The target was a carboxypeptidase regulatory-like domain-containing protein.

Target sequence: MRKLILLITLISLLGTVQAQKQGIQGQVFWVSGDQMPILIPEKAITPQQGIVREVYIYNAATLKDATQQDGFFSEIQTTLVAKVLSSADGSFKVKLPEGKYSVFVKEDKGLFANLYDGNGCINCITVKPRKYSWITLAVDYQAAY

Starting antibody Fv, with heavy (H:) and light (L:) chains each numbered sequentially: VH: QVQLQESGPGLVKPSETLSLTCTVSGFLVSLAHWHWVRQAPGKGLEWLGVIYQNGDTNYNTPFTSRLTISVDTSKNQFSLKLSSVTAADTAVYYCARFRFFYLDHWGQGTLVTVSS VL: EIVLTQSPDFQSVTPKEKVTITCRASQSDIYYLHWYQQKPDQSPKLLIKHNSNLLSGIPSRFSGSGSGTDFTLTINSLEAEDAATYYCQQNKNDIWTFGQGTKLEIK

Co-folded model of the target and the binder:
Amino acid sequence: MRKLILLITLISLLGTVQAQKQGIQGQVFWVSGDQMPILIPEKAITPQQGIVREVYIYNAATLKDATQQDGFFSEIQTTLVAKVLSSADGSFKVKLPEGKYSVFVKEDKGLFANLYDGNGCINCITVKPRKYSWITLAVDYQAAY
Amino acid sequence: QVQLQESGPGLVKPSETLSLTCTVSGFLVSLAHWHWVRQAPGKGLEWLGVIYQNGDTNYNTPFTSRLTISVDTSKNQFSLKLSSVTAADTAVYYCARFRFFYLDHWGQGTLVTVSS
Amino acid sequence: EIVLTQSPDFQSVTPKEKVTITCRASQSDIYYLHWYQQKPDQSPKLLIKHNSNLLSGIPSRFSGSGSGTDFTLTINSLEAEDAATYYCQQNKNDIWTFGQGTKLEIK
């Protein structure tokens, strides 16, 4: 009994070391009318277009895993792994294990996402070892384009 | 308004490479997935392939050995190259934007003729 | 590969008639089916997304229905401007296929 408890504790400590200095970072910004945002490679930050929003991060979700209407999602069946509030300039950063995630912006009508990959994965991003992967979150459901 | 415009040579010799560019205005090419679709004279629509926002590509099976799709974010453009063309590649070529399950904006199309 | 077969290939129709175009899929596990209109010398234009959802600005005489393997585009009270070729389209597993097209002519 005592040796098993000690082994379980040691395994738990080793598990926590794997998550350091990796995750998702990005910018949330608002787009309306026909205005195009100004994007800088690897950083899409313009102070006039950044917004404060809650960012919800799930394990990778496809359309089979969620209910949606016109880019607004509900009842996401995969695990919610993080929530983060963007800064005044729209920037955010969150530590996450390696893996594939779906990223949503919380809006009044639901969780907003505006792009799918080739397998129908919603706003998907892969977190690679020991780096932060960038995502640009254009909240553009009122844009004229 | 989002606009897509195909450009490139209208005549290509057999065995050469067909090269087209789609210029995107009113929208950033980095914010969507981009498709090429063609239509031979008197025929239906044929999907060629897609370049995803992240730069990965997926090509229709008959074209996997001959097709290259690429993006130039600095010019807000994406491009198609189809090598070793024959008369069967004569078609109107369309570029199109994908965001939500369907192609919501299309270019006007450009005719490419493969002939000696 | 999922094959979409439209019927009919061609139809000549009197104005004001109801027109029905069918699209049959070779597999029943299609996620969504879309309908495009292509007028002569124009690029395709999306009419109906997700089996039955009419896009903003498309006349209400157009409707879509169906599920599984059988899908239908209906035009109630056809207008002369509806002379075009109509395509169904699917993109399961991001392999895109179009039906062969249905050409409508108006008398």

All structures and binding outcomes were predicted by computation, and none was tested experimentally.

## Round 1: H:L28F

The H:L28F variant was expected to bind far more strongly than the starting design and became the parent. In CDR-H1, leucine had rested against target Pro37 and Leu39. Phenylalanine kept Pro37 and exchanged Leu39 for Thr46 and Pro47, perhaps because an aromatic face sits well against proline rings.

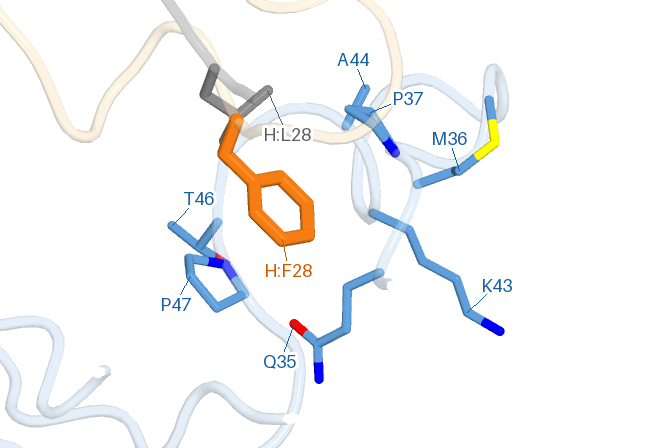
H:L28F near target Pro37, Thr46 and Pro47, with the old side chain gray, the new one orange and target residues blue. The close-ups each come from a single predicted structure, whose polar contacts are dashed; the discussion ignores those that don't recur across predictions.

## Round 2: H:S30F

H:S30F performed better than the parent in the predictions and was retained. Serine had only grazed target Ile45, whereas phenylalanine lay against Thr136. The pose shifted and H:Tyr52 gained a hydrogen bond to the target's Gly118 backbone, so the benefit may have been partly indirect.

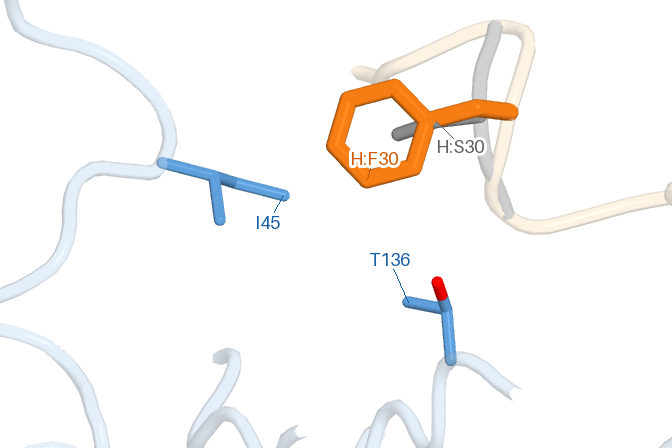
H:S30F beside target Ile45 and Thr136.

## Round 3: H:F27W + L:K49L

Judged against the parent, H:F27W + L:K49L greatly diminished predicted binding and was discarded. The larger CDR-H1 ring left target Tyr145 for Met36, Asp140 and Ala143, while the uncharged framework leucine could not maintain lysine's salt bridge with target Asp70. Either loss could have been responsible.

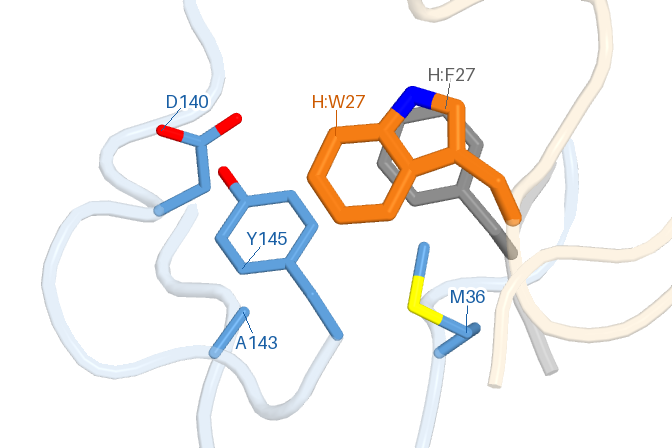
H:F27W with target Met36, Asp140, Ala143 and Tyr145.

## Round 4: H:F30I + H:F101Q

For H:F30I + H:F101Q, binding was expected to be stronger, and this variant became the parent. H:Ile30 barely reached target Ile45 and Thr136. In CDR-H3, glutamine lost phenylalanine's contact with target Leu63 but kept Tyr116 and Gly120, adding hydrogen bonds to the backbone of Asp117, Gly118 and Gly120. An amide plausibly suited this glycine-rich loop, although the pose shifted and neither mutation was tested alone.

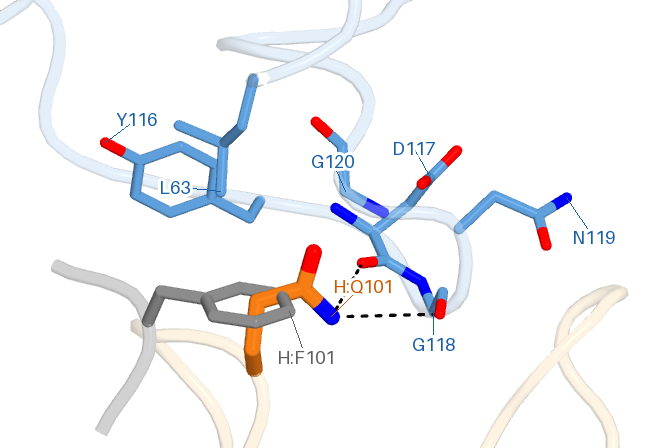
H:F101Q beside target Leu63 and the loop from Tyr116 to Gly120.

## Round 5: H:I30F + H:F100E + L:W96F

H:I30F + H:F100E + L:W96F was predicted to perform on par with the parent and was not adopted. H:Phe30 engaged target Phe29 and Thr136, and H:Glu100 preserved contact with Tyr116, but the smaller CDR-L3 ring lost target Gly118. Gains and losses may have cancelled.

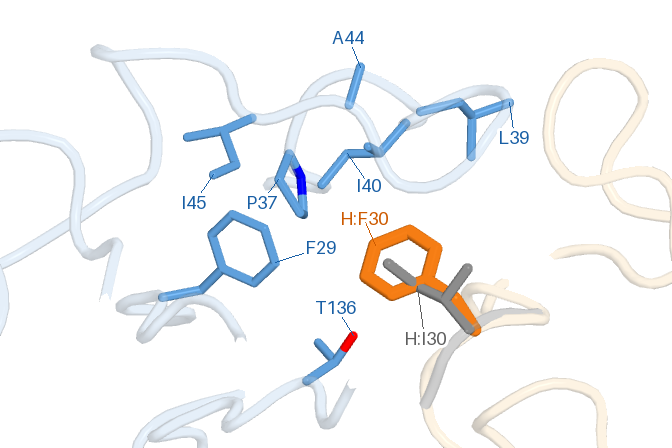
H:I30F near target Phe29, Ile45 and Thr136.

## Round 6: H:F27I

H:F27I reduced predicted binding relative to the parent and was dropped. Isoleucine still met target Tyr145, but the pose shifted, breaking the salt bridge from H:Asp56 to target Lys128 and the backbone hydrogen bond from H:Arg99 to target Tyr116. A branched side chain may have seated the loop less well than a flat ring.

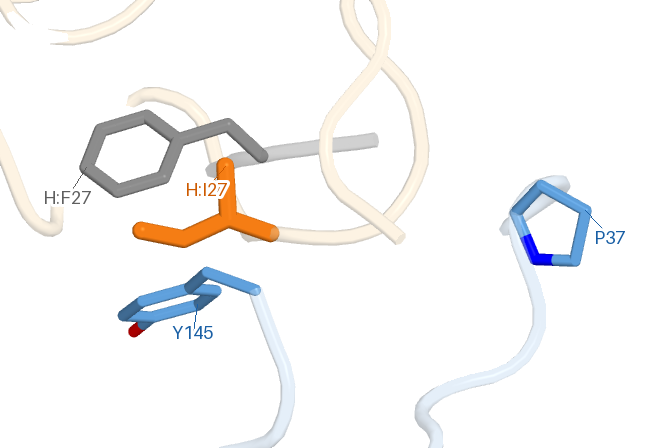
H:F27I with target Pro37 and Tyr145.

## Round 7: H:F28Y

With H:F28Y, expected binding was about the same, so the parent stood. Tyrosine kept target Pro37, added contact with Met36 and hydrogen-bonded to the backbone of Gln35 and Met36. These bonds may only have repaid the cost of removing water from the hydroxyl.

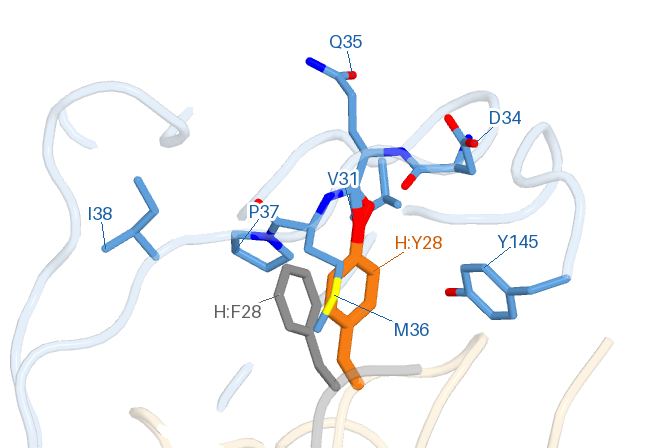
H:F28Y beside target Gln35, Met36 and Pro37.

## Round 8: H:G26F + H:L31M + L:D94T

H:G26F + H:L31M + L:D94T fared far worse than the parent in the predictions and was set aside. H:Phe26 reached target Met36, and H:Met31 added Phe29 to leucine's contact with target Ala138. In CDR-L3, threonine touched target Gly118 without aspartate's hydrogen bond. The pose shifted, possibly because replacing glycine constrained CDR-H1, but the three effects could not be separated.

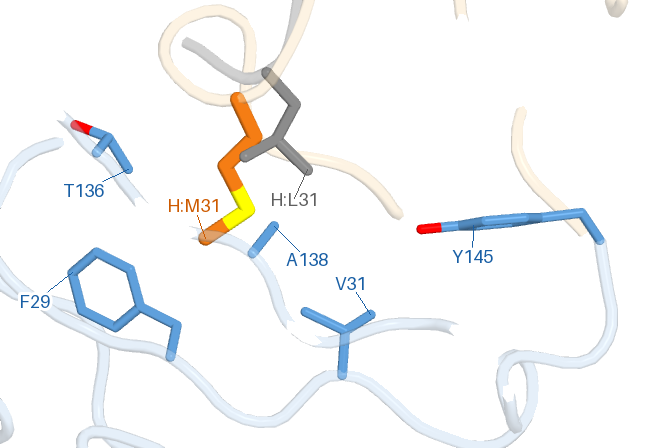
H:L31M near target Phe29 and Ala138.

## Round 9: H:H33V

Compared with the parent, H:H33V sharply diminished predicted binding and was rejected. The CDR-H1 histidine had leaned on target Leu115 and hydrogen-bonded to the Tyr116 backbone. Valine made no lasting contact, presumably lacking both the reach and the polarity.

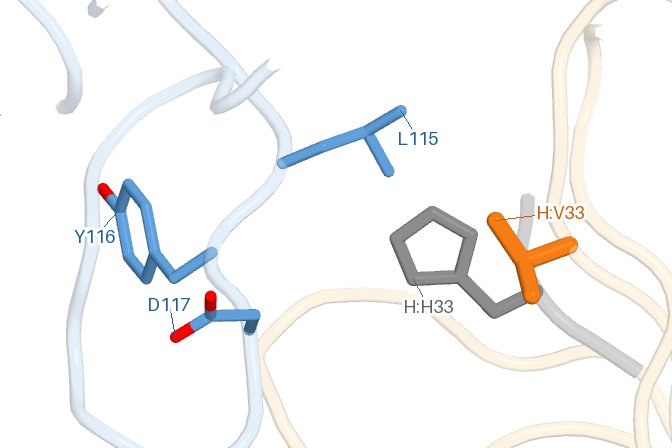
H:H33V facing target Leu115, Tyr116 and Asp117.

## Round 10: H:F28M + H:Q53Y + L:D94T

For H:F28M + H:Q53Y + L:D94T, binding was expected to be far weaker, and the parent was kept. In a shifted pose, methionine met target Pro47 instead of Pro37. The CDR-H2 tyrosine touched target Ile135, giving up glutamine's contacts with Leu115 and Thr136, including a hydrogen bond. L:Thr94 bonded through its backbone to target Asn119, but the bond to Gly118 was gone. No single cause was isolated.

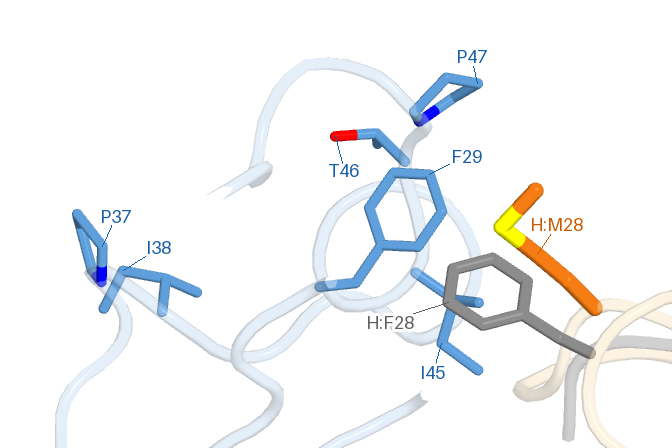
H:F28M with target Pro37 and Pro47.

## Round 11: L:D94I

L:D94I was modelled as performing worse than the parent and was not retained. It removed a negative charge close to target Asp117, but isoleucine only brushed Gly118, whose backbone aspartate had hydrogen-bonded. The lost bond and an accompanying shift in pose apparently outweighed any relief of repulsion.

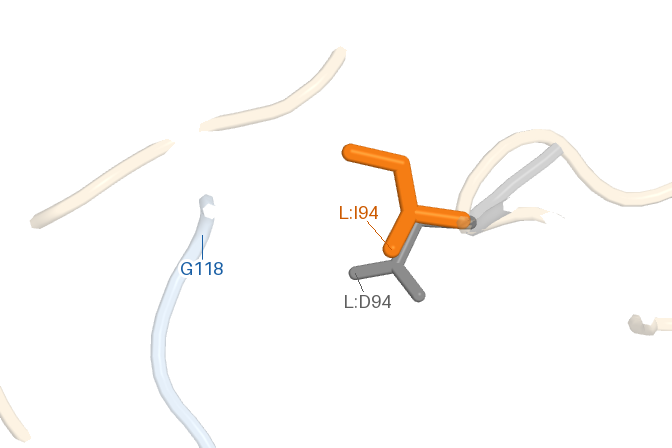
L:D94I near target Gly118, with the old binder laid onto the new pose.

## Round 12: L:K92N

Judged against the parent, L:K92N lowered predicted binding and was discarded. Both CDR-L3 residues merely skimmed target Gly118 and Asn119, so local contacts did not explain the result. Elsewhere, H:Gln101 lost its packing against target Gly120, and L:Asp94 its hydrogen bond to target Gly118.

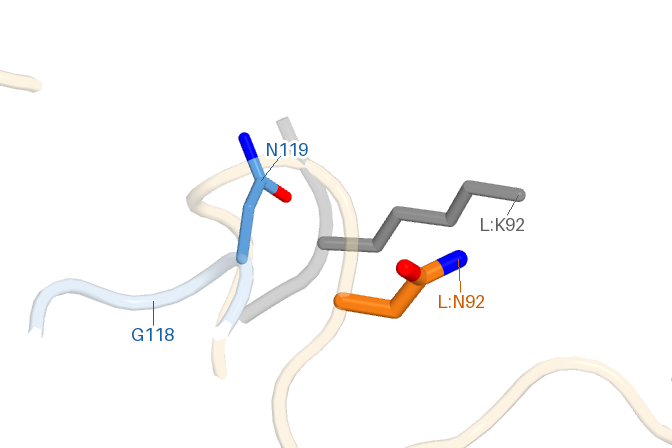
L:K92N beside target Gly118 and Asn119.

## Round 13: H:F28L + H:F98L + L:K92Y

H:F28L + H:F98L + L:K92Y was expected to bind more strongly and became the parent. The restored H:Leu28 traded target Pro37 for Leu39 and Ile45. In CDR-H3, H:Leu98 gave up phenylalanine's packing against target Asp117 and Gly118, while L:Tyr92 hardly touched the target. These contacts did not account for the gain, which may have arisen from a shifted pose that brought H:Val2, H:Leu31 and H:Tyr52 against target Tyr145, Thr136 and Asp117, respectively.

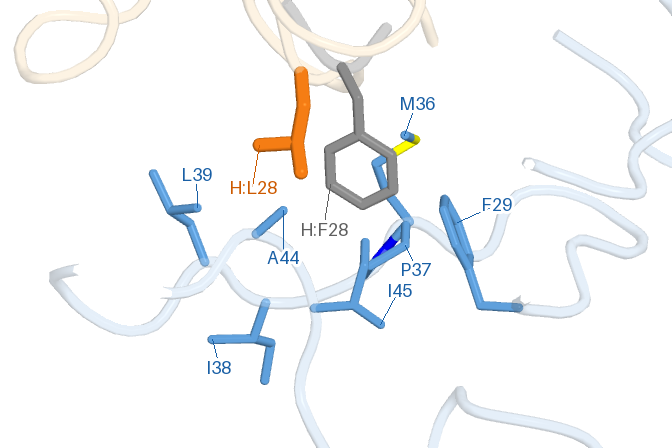
H:F28L among target Pro37, Leu39 and Ile45.

## Round 14: L:Y31S

L:Y31S performed worse than the parent in the predictions and was dropped. The CDR-L1 tyrosine had spanned target Leu63, Lys64, Asn119 and Gly120 and hydrogen-bonded to the Asn119 backbone. Serine retained a hydroxyl but made no stable contact, probably because it was too short.

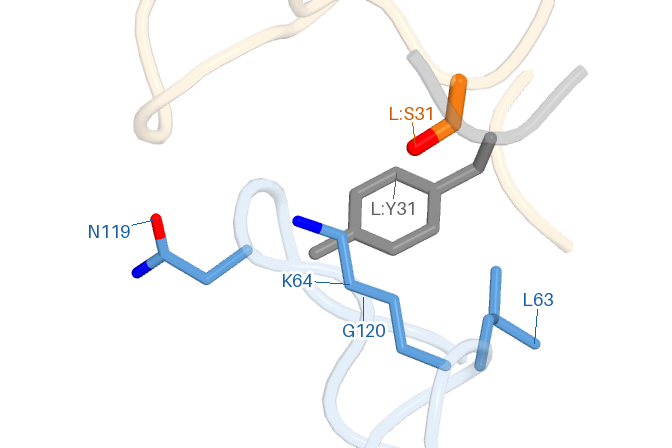
L:Y31S with target Leu63, Lys64, Asn119 and Gly120.

## The preferred design

The round 13 variant ranked highest, with predicted binding far better than that of the starting design, from which it differed by H:S30I + H:F98L + H:F101Q + L:K92Y.

Its sequence was: VH: QVQLQESGPGLVKPSETLSLTCTVSGFLVILAHWHWVRQAPGKGLEWLGVIYQNGDTNYNTPFTSRLTISVDTSKNQFSLKLSSVTAADTAVYYCARLRFQYLDHWGQGTLVTVSS VL: EIVLTQSPDFQSVTPKEKVTITCRASQSDIYYLHWYQQKPDQSPKLLIKHNSNLLSGIPSRFSGSGSGTDFTLTINSLEAEDAATYYCQQNYNDIWTFGQGTKLEIK

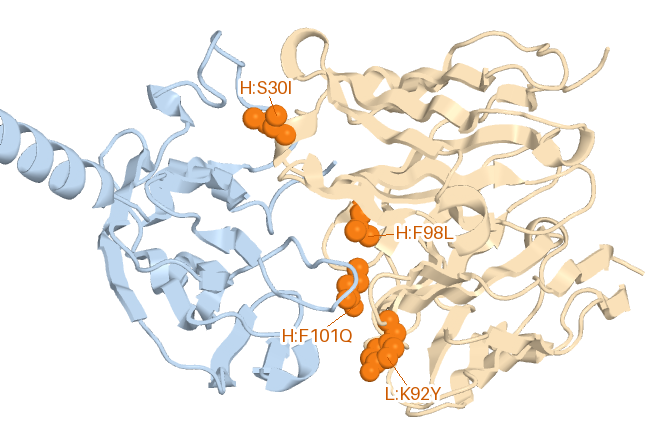
The final complex, with the target pale blue, the binder pale orange and side chains that differ from the start as orange spheres.

The predictions favored a binder that offered hydrogen bonds to the target backbone from Asn114 to Gly120 and surrounded them with aromatic packing. That stretch was held by H:His33, H:Tyr52, H:Phe100, H:Gln101, L:Tyr31, L:Asp94 and L:Trp96, with single mutations supporting the choice of H:His33, L:Tyr31 and L:Asp94. Beyond it, H:Gln53 bonded to the backbone of target Thr136, and H:Arg99 paired with target Asp140.

In CDR-H1, the predictions favored phenylalanine at H:27 against target Tyr145 and hydrophobic side chains at H:28 and H:30, where the best size appeared to depend on the other residues present. They disfavored shortening H:His33 or L:Tyr31, placing isoleucine at H:27 or L:94, and placing asparagine at L:92.